The target is a bacterial RNA-binding protein S4, or one domain of it: MEIIEFELKDEYIELNKLLKFTGVCDTGGDAKMSIDQGLVKYNNQVETQRRKKVRKGDTIQFQQYQIEIR

The starting antibody Fv, numbered sequentially along each chain, is: VH: EVQLVESGGGLVQPGGSLRLSCAASGFKFEYSKMNWVRQAPGKGLEWVGEIKMKVHGYTTHYAESVKGRFTISRDDSKNSLYLQMNSLKTEDTAVYYCARLGSGPGPSDDSELTKSPWGQGTTVTVSS VL: DIVMTQTPLSLSVTPGQPASISCKSSQSVVDDLGFTYLNWVLQKPGQSPQRLIYEVSNRASGVPDRFSGSGSGTDFTLKISRVEAEDVGVYYCMQDLSPTTFGQGTKLEIK

Predicted starting complex, target first:
Amino acid sequence: MEIIEFELKDEYIELNKLLKFTGVCDTGGDAKMSIDQGLVKYNNQVETQRRKKVRKGDTIQFQQYQIEIR
Amino acid sequence: EVQLVESGGGLVQPGGSLRLSCAASGFKFEYSKMNWVRQAPGKGLEWVGEIKMKVHGYTTHYAESVKGRFTISRDDSKNSLYLQMNSLKTEDTAVYYCARLGSGPGPSDDSELTKSPWGQGTTVTVSS
Amino acid sequence: DIVMTQTPLSLSVTPGQPASISCKSSQSVVDDLGFTYLNWVLQKPGQSPQRLIYEVSNRASGVPDRFSGSGSGTDFTLKISRVEAEDVGVYYCMQDLSPTTFGQGTKLEIK
Repeated sequence: MEIIEFELKDEYIELNKLLKFTGVCDTGGDAKMSIDQGLVKYNNQVETQRRKKVRKGDTIQFQQYQIEIR
Repeated sequence: EVQLVESGGGLVQPGGSLRLSCAASGFKFEYSKMNWVRQAPGKGLEWVGEIKMKVHGYTTHYAESVKGRFTISRDDSKNSLYLQMNSLKTEDTAVYYCARLGSGPGPSDDSELTKSPWGQGTTVTVSS
Repeated sequence: DIVMTQTPLSLSVTPGQPASISCKSSQSVVDDLGFTYLNWVLQKPGQSPQRLIYEVSNRASGVPDRFSGSGSGTDFTLKISRVEAEDVGVYYCMQDLSPTTFGQGTKLEIK
């Protein structure tokens, strides 16, 4: 598992934007598809809401990556 | 180090076939959408096609100029990308590059996720 | 397909002078999340292409800060504040929203 530390400058970031912004997904479409297919975990649980609000302290898992929000 | 190396180019007659290979290293090839891009002598860059990752069903897309004649495939266990070219025409003469084109901003400038490698290219000449 | 149109197609610049290249897309290269899929690629003489700028204005690793990108929607610009001899080559804009397309290229020469 490769750790990505993401510094959140706003109150939250939407999950689909986070995946594209960090580069773990190449496009917004790839991010949406991956979320829809149940491939993304939000705080250790499968998340299917594309626009899930992700906040400081949350953890996202996708493929070999774990994104830690700080 | 991130690296892409093409091979398999050569001289072929119109109507012939040729298979190109691209060996990848230094990045997570299996999680990357991969592309073929070509450049005819003295001309600009032309996208040939792409193949998506396993999680997206290895879906392929092609430029109209090659659709039905070219087939892109990949073998993630060998970190290899392939281009099968059939019914070759003189206008297919070009240097063929494999490349990872996509990737948005990553967590840092030197992140593997932000790199956009291109190979050195392999030359295909279609001539009678 | 999204057509990318570059102007000028050829540019001859005295060393130390600025250069500017325009790229216009036939339709928006912005997705519904607000990401803009506009990149600049440089091919130096005898070399493979290399990414210069991604997502409009972000310099790839190792790219000098004399290179800058700007624009929005369908109109984009690459600027070189002071051209150096090593900057010669062909500059392409490209979009990778889908399917990927390249501009015609702008050849930069030193005069």

None of these binders has been made or assayed, so every structure and every effect on binding is a prediction.

In trial 1, VL F35D+Y37D is predicted to impair binding severely. Both rings belong to CDR-L1. VL F35 lies against target K17, K20 and F21, while VL Y37 rests on target K20 and T27 and hydrogen-bonds to the backbone of target G28. The variant has no reliable pose. Aspartates might seem suited to lysines, but the rings probably serve to cover the hydrocarbon parts of this patch, which short carboxylates cannot do.

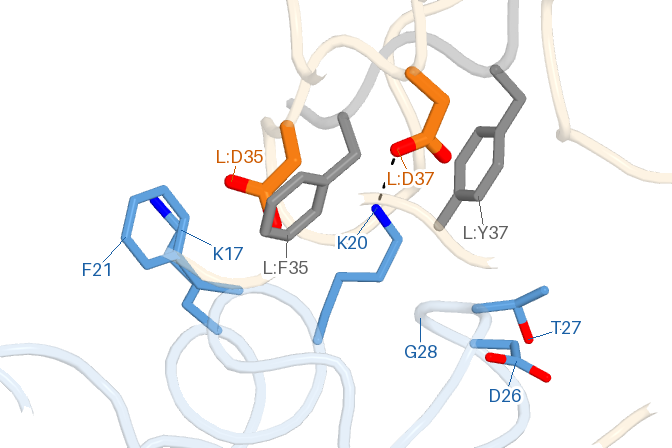
VL F35D+Y37D is shown with target K17, K20, F21, T27 and G28, with old side chains in gray, new ones in orange and target residues in blue. In every panel, a dashed line is a polar contact in that particular model; the text goes by what most predictions agree on, which may be fewer bonds.

In trial 2, VH P107T is predicted to leave binding about the same. Threonine meets target I4 as the CDR-H3 proline does, suggesting that either compact side chain can supply this contact. The starting design is retained.

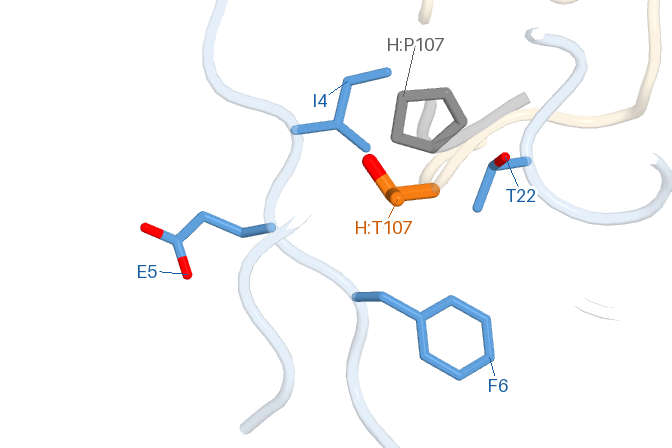
VH P107T is shown with target I4, E5, F6 and T22.

Trial 3, VL D32T+Y37F, is strongly disfavored by the calculation. Threonine removes the charge with which VL D32 forms a salt bridge to target K32. Phenylalanine keeps the ring of VL Y37 but lacks the hydroxyl suited to bonding with the backbone of target G28. The variant cannot be placed with confidence, and either loss could be responsible.

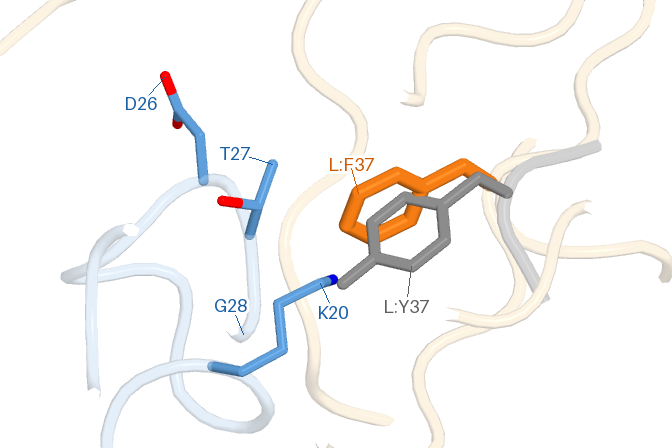
VL Y37F is overlaid on the earlier pose beside target K20, D26, T27 and G28.

In trial 4, the VH P105Y + VL D31N variant is expected to be a much weaker binder. VH P105 only grazes target F21, T22 and G23, and VL D31 scarcely reaches target G28. These light contacts do not explain so large an effect, and the variant's position is uncertain.

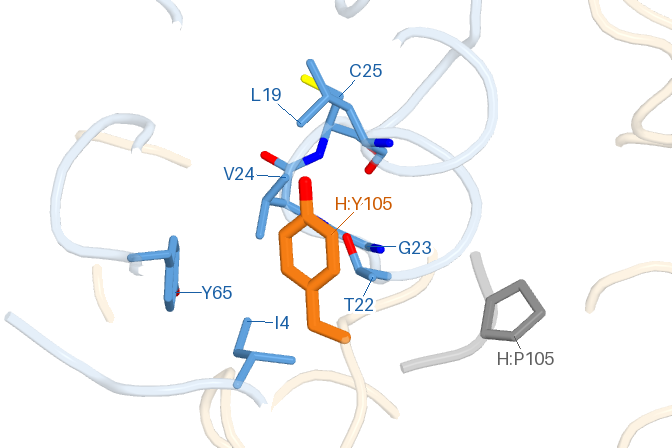
VH P105Y is overlaid on the earlier pose near target I4, T22, G23, V24 and Y65.

In trial 5, the predicted effect of VH G106T is neutral. The CDR-H3 glycine brushes target F21 and T22, and threonine brushes only T22, so the added side chain appears to find little to engage. The starting design remains the best design so far.

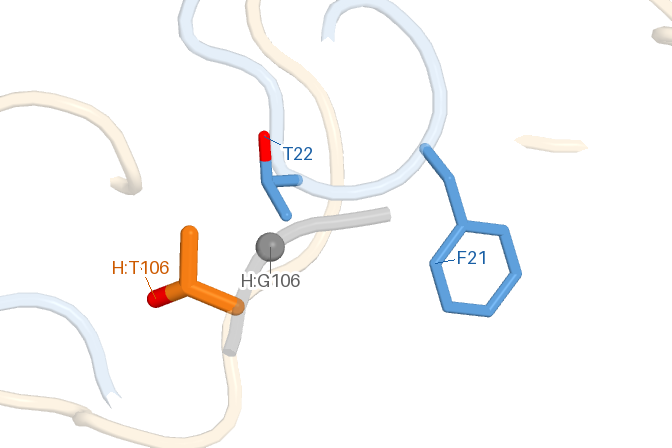
VH G106T appears beside target F21 and T22.

Trial 6, VH Y31W+L113W, is predicted to weaken binding. VH Y31 in CDR-H1 leans on target Q63 and Q64, and VH L113 in CDR-H3 fits against target G23, V24 and Y65. No dependable pose emerges with the tryptophans. One or both may be too bulky for these surfaces.

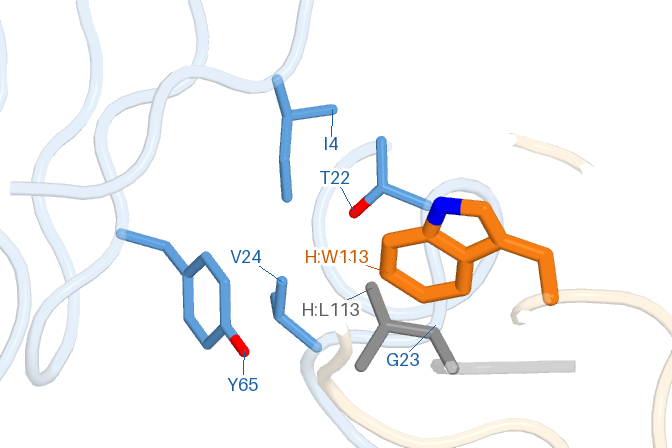
VH L113W is shown with target I4, T22, G23, V24 and Y65.

In trial 7, VH S103T+P105R is predicted to improve binding. At VH 103 in CDR-H3, threonine skims target K20 and D26 just as serine does. VH R105 engages far more than the proline, lying against target I4, G23 and Y65, hydrogen-bonding to the backbone of target T22 and pairing its own backbone with that of G23. The contacts point toward arginine, although the trial does not isolate it. Both edits are carried forward.

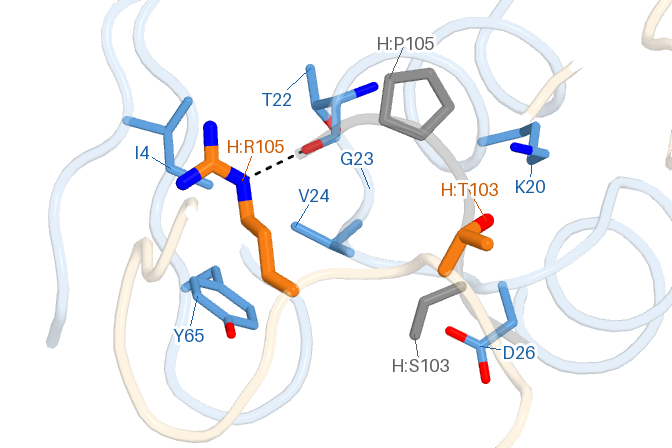
VH S103T+P105R is shown near target I4, K20, T22, G23, D26 and Y65, with the old binder overlaid on the new pose.

Trial 8, VH D109K, is favored by the calculation and joins the best design so far. This CDR-H3 position makes only marginal contact with target E2 before and after. Replacing a negative charge with a positive one near a glutamate plausibly helps even without a direct salt bridge.

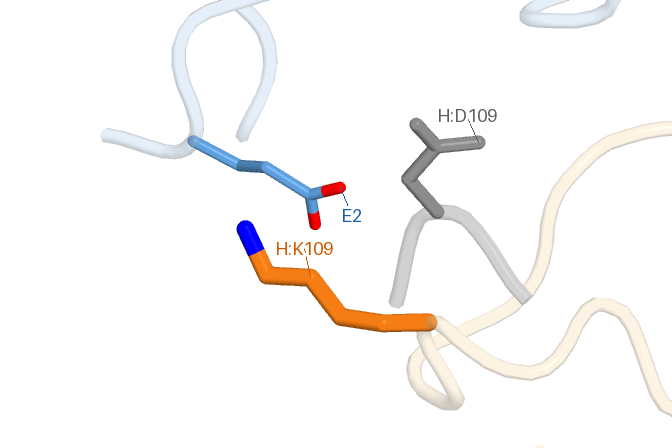
VH D109K appears beside target E2.

In trial 9, VH R105N + VL D31A has a large negative predicted effect. In the best design so far, VH R105 forms a salt bridge with target E2, contacts target I4 and G23, and keeps its backbone bond to G23. VL D31 again only grazes target G28. Asparagine has neither the reach nor the charge of arginine, but the variant has no trustworthy pose and the effects of the edits cannot be separated.

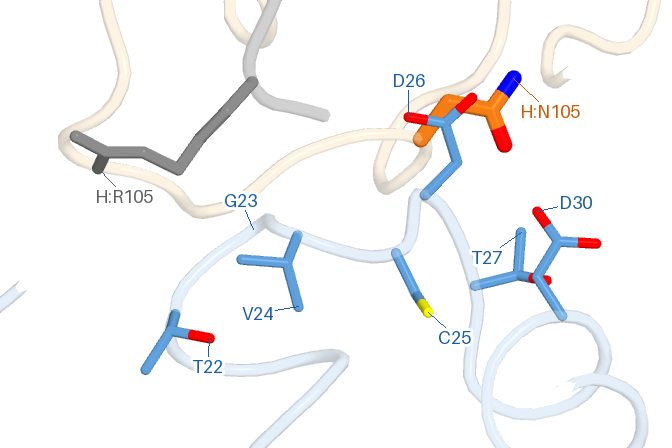
VH R105N is overlaid on the earlier pose near target T22, G23, V24, D26 and D30.

In trial 10, the VH G57N+G106L variant is expected to be a stronger binder. VH 57 in CDR-H2 has no persistent target contact as either residue. VH G106 by now makes a backbone hydrogen bond to target Y65, whereas leucine merely brushes target T22, and VH S111 gains a hydrogen bond to target E2. Replacing flexible glycines may act indirectly through loop shape. Both edits are kept.

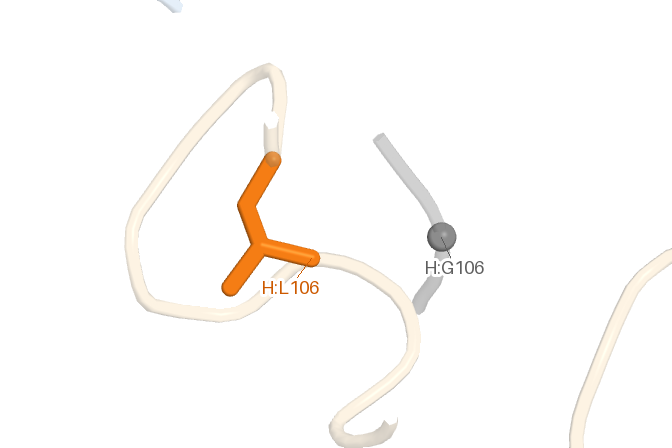
VH G106L is shown with the old binder overlaid on the new pose and no target residue near enough to draw.

Trial 11, VH S108D, is predicted to impair binding. The CDR-H3 serine hydrogen-bonds to target E2, while aspartate finds no stable partner. VH S111 also loses its bond to that glutamate, and VH D110 comes close to it. Another acid in this already acidic stretch probably discourages the approach to target E2.

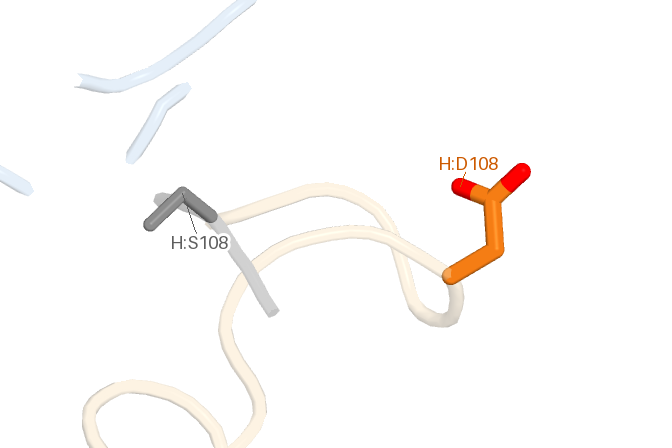
VH S108D is shown with the old binder overlaid on the new pose and no target residue within drawing range.

Trial 12, VH R105Q, is disfavored by the calculation. The arginine now lies along target T22 and G23 and hydrogen-bonds to the backbone of target F21. Glutamine holds no lasting contact, and the bond from VH S111 to target E2 disappears. This single edit supports a role for arginine itself, whose length and charge may suit the backbone carbonyls at the end of the target helix.

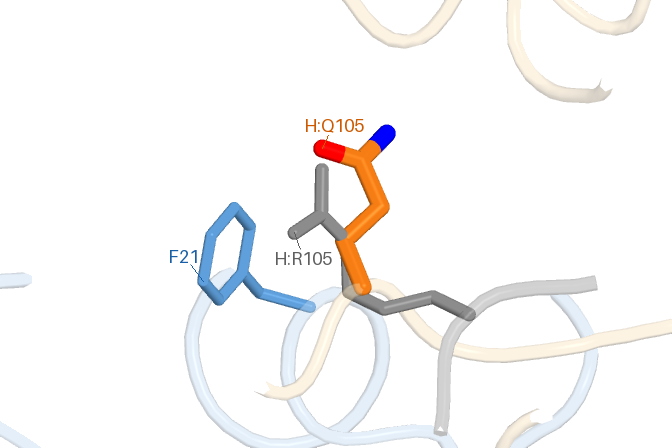
VH R105Q appears beside target F21, with the old binder overlaid on the new pose.

In trial 13, VH T103E + VL L33D is predicted to weaken binding greatly. VH T103 rests on target D26, while glutamate makes a salt bridge with target K20 and a backbone bond with D26. VL L33 covers target N16, K17 and K32, while aspartate offers only a hydrogen bond to N16. Elsewhere, VH K28, Y31 and K33 gain polar contacts with target E2, Q64 and D26, respectively. However, VL F35 leaves target F21, VL Y37 leaves target K20, and VH S111 loses target E2. The new polar contacts apparently cannot make up for disrupted CDR-L1 packing.

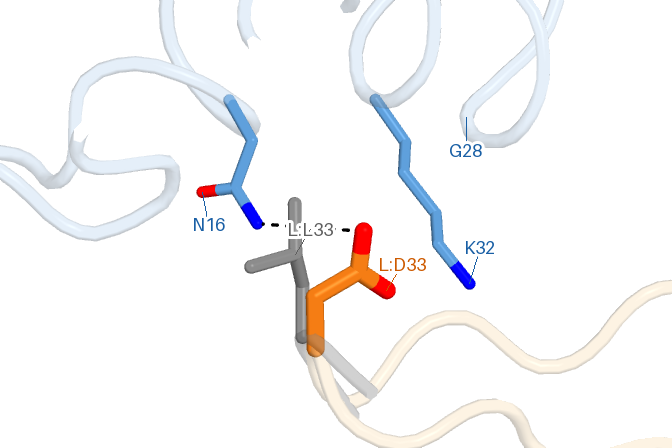
VL L33D is shown with target N16, G28 and K32, with the old binder overlaid on the new pose.

In trial 14, the VL L33E+F35Q variant is expected to be a far weaker binder. Polar side chains replace the leucine and phenylalanine that together cover target N16, K17, K20, F21 and K32, and no credible pose results. As in trial 1, this lysine-rich surface seems to need nonpolar cover more than additional acids.

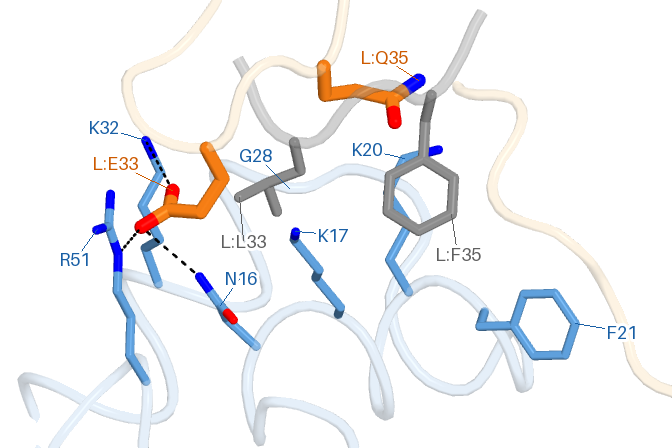
VL L33E+F35Q is shown with target N16, K17, K20, F21 and K32.

In trial 15, the predicted effect of VH P107F is negative. The proline now nestles among target I4, G23, V24 and Y65. Phenylalanine retains only Y65, although VH R105 gains a backbone bond to target F21. Since threonine is tolerated in the starting design, the preference is probably for a compact side chain and not strictly for proline.

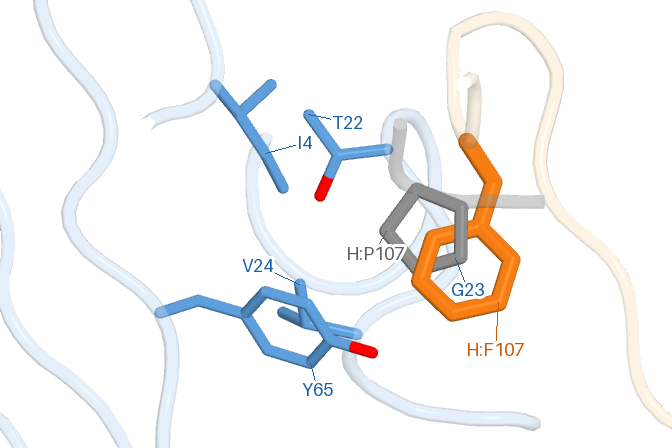
VH P107F is shown with target I4, T22, G23, V24 and Y65.

Trial 16, VH T103G, is predicted to strengthen binding and is carried forward. Glycine gives up most of threonine's contact with target D26, while VH V55 gains contact with target M33. The other shifts look unhelpful: VH R105 nears target K20 and VH D110 nears target E2, both like-charge pairs, and VH S111 loses its bond to E2. The contacts do not readily explain the outcome, though glycine may let the loop settle differently.

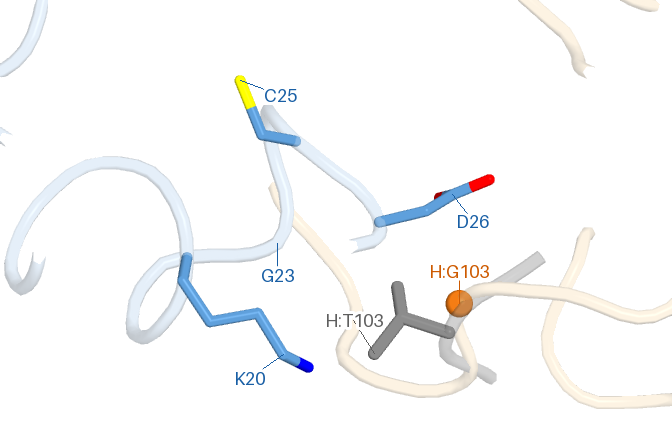
VH T103G is shown with target K20, G23, C25 and D26.

Trial 17, VH R105F+D110E, is strongly disfavored by the calculation. Phenylalanine keeps arginine's contact with target F21, adds a backbone bond to it and removes the positive charge near target K20. VH E110, unlike the aspartate beside target E2, has no consistent contact. The pose shifts, however, and VH V55 loses target Q37 while VH H56 loses its hydrogen bond to target D30. VH K33 gains a backbone bond to target D26, and VH E112 bonds to target Y65 but approaches the like-charged E2. Any local relief seems outweighed by the loosening of CDR-H2.

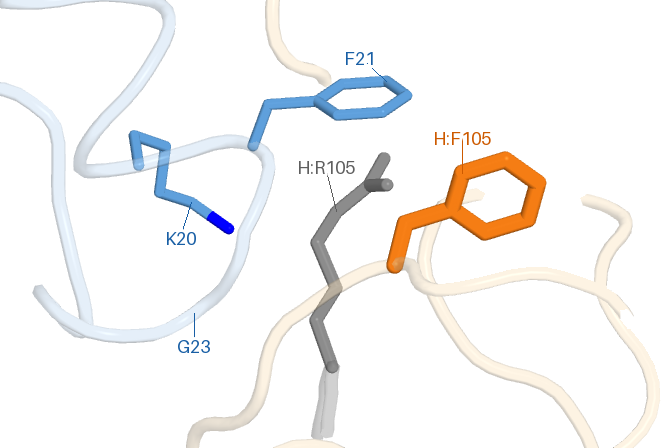
VH R105F is shown with target K20, F21 and G23.

The best design overall comes from trial 16. It carries VH G57N+S103G+P105R+G106L+D109K with VL unchanged, has a confidently modelled interface, and is expected to be a much stronger binder than the start.

Its sequence is: VH: EVQLVESGGGLVQPGGSLRLSCAASGFKFEYSKMNWVRQAPGKGLEWVGEIKMKVHNYTTHYAESVKGRFTISRDDSKNSLYLQMNSLKTEDTAVYYCARLGGGRLPSKDSELTKSPWGQGTTVTVSS VL: DIVMTQTPLSLSVTPGQPASISCKSSQSVVDDLGFTYLNWVLQKPGQSPQRLIYEVSNRASGVPDRFSGSGSGTDFTLKISRVEAEDVGVYYCMQDLSPTTFGQGTKLEIK

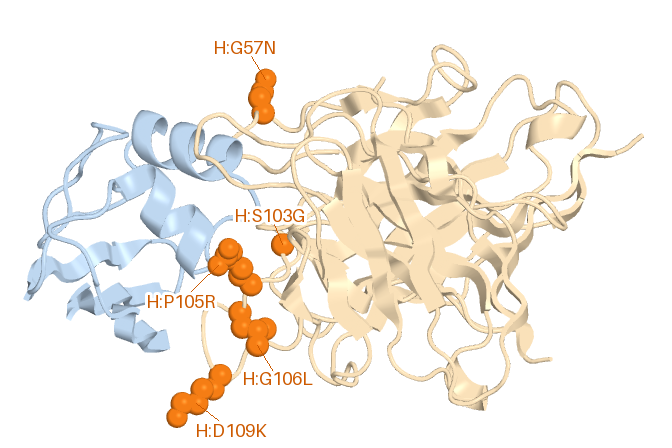
The final complex has the target in pale blue, the binder in pale orange and the side chains that differ from the start as orange spheres.

Against this target, the predictions favor a CDR-L1 that covers the helical surface around target K20 with hydrophobic and aromatic side chains. VL L33 meets target N16 and K32, VL F35 meets target K17, K20 and F21, and VL Y37 adds both a ring and a hydrogen bond to the backbone of target G28. Salt bridges accompany this patch, joining VL D32 to target K32, VL E55 to target K20 and VH R100 to target D26.

In CDR-H3 they favor arginine at VH 105 near target F21, a compact residue at VH 107 against target I4, G23 and Y65, glycine at VH 103, and serine and lysine over aspartate at VH 108 and 109, respectively. VH N57 and L106 are supported only as a pair. The modelled interface is completed by nonpolar VH V55 on target M33, Q37 and L39, hydrogen-bonding VH H56 on target D30, and VH K28 and Y31 on target Q64 and Q63.

The predictions disfavor trading CDR-L1 packing for acidic or polar residues and placing a large ring at VH 107. They also disfavor aromatics at VH 105, tryptophans at VH 31 and 113, and replacement of VL D31, although these cautions, like the rest of those for CDR-L1, rest on paired edits.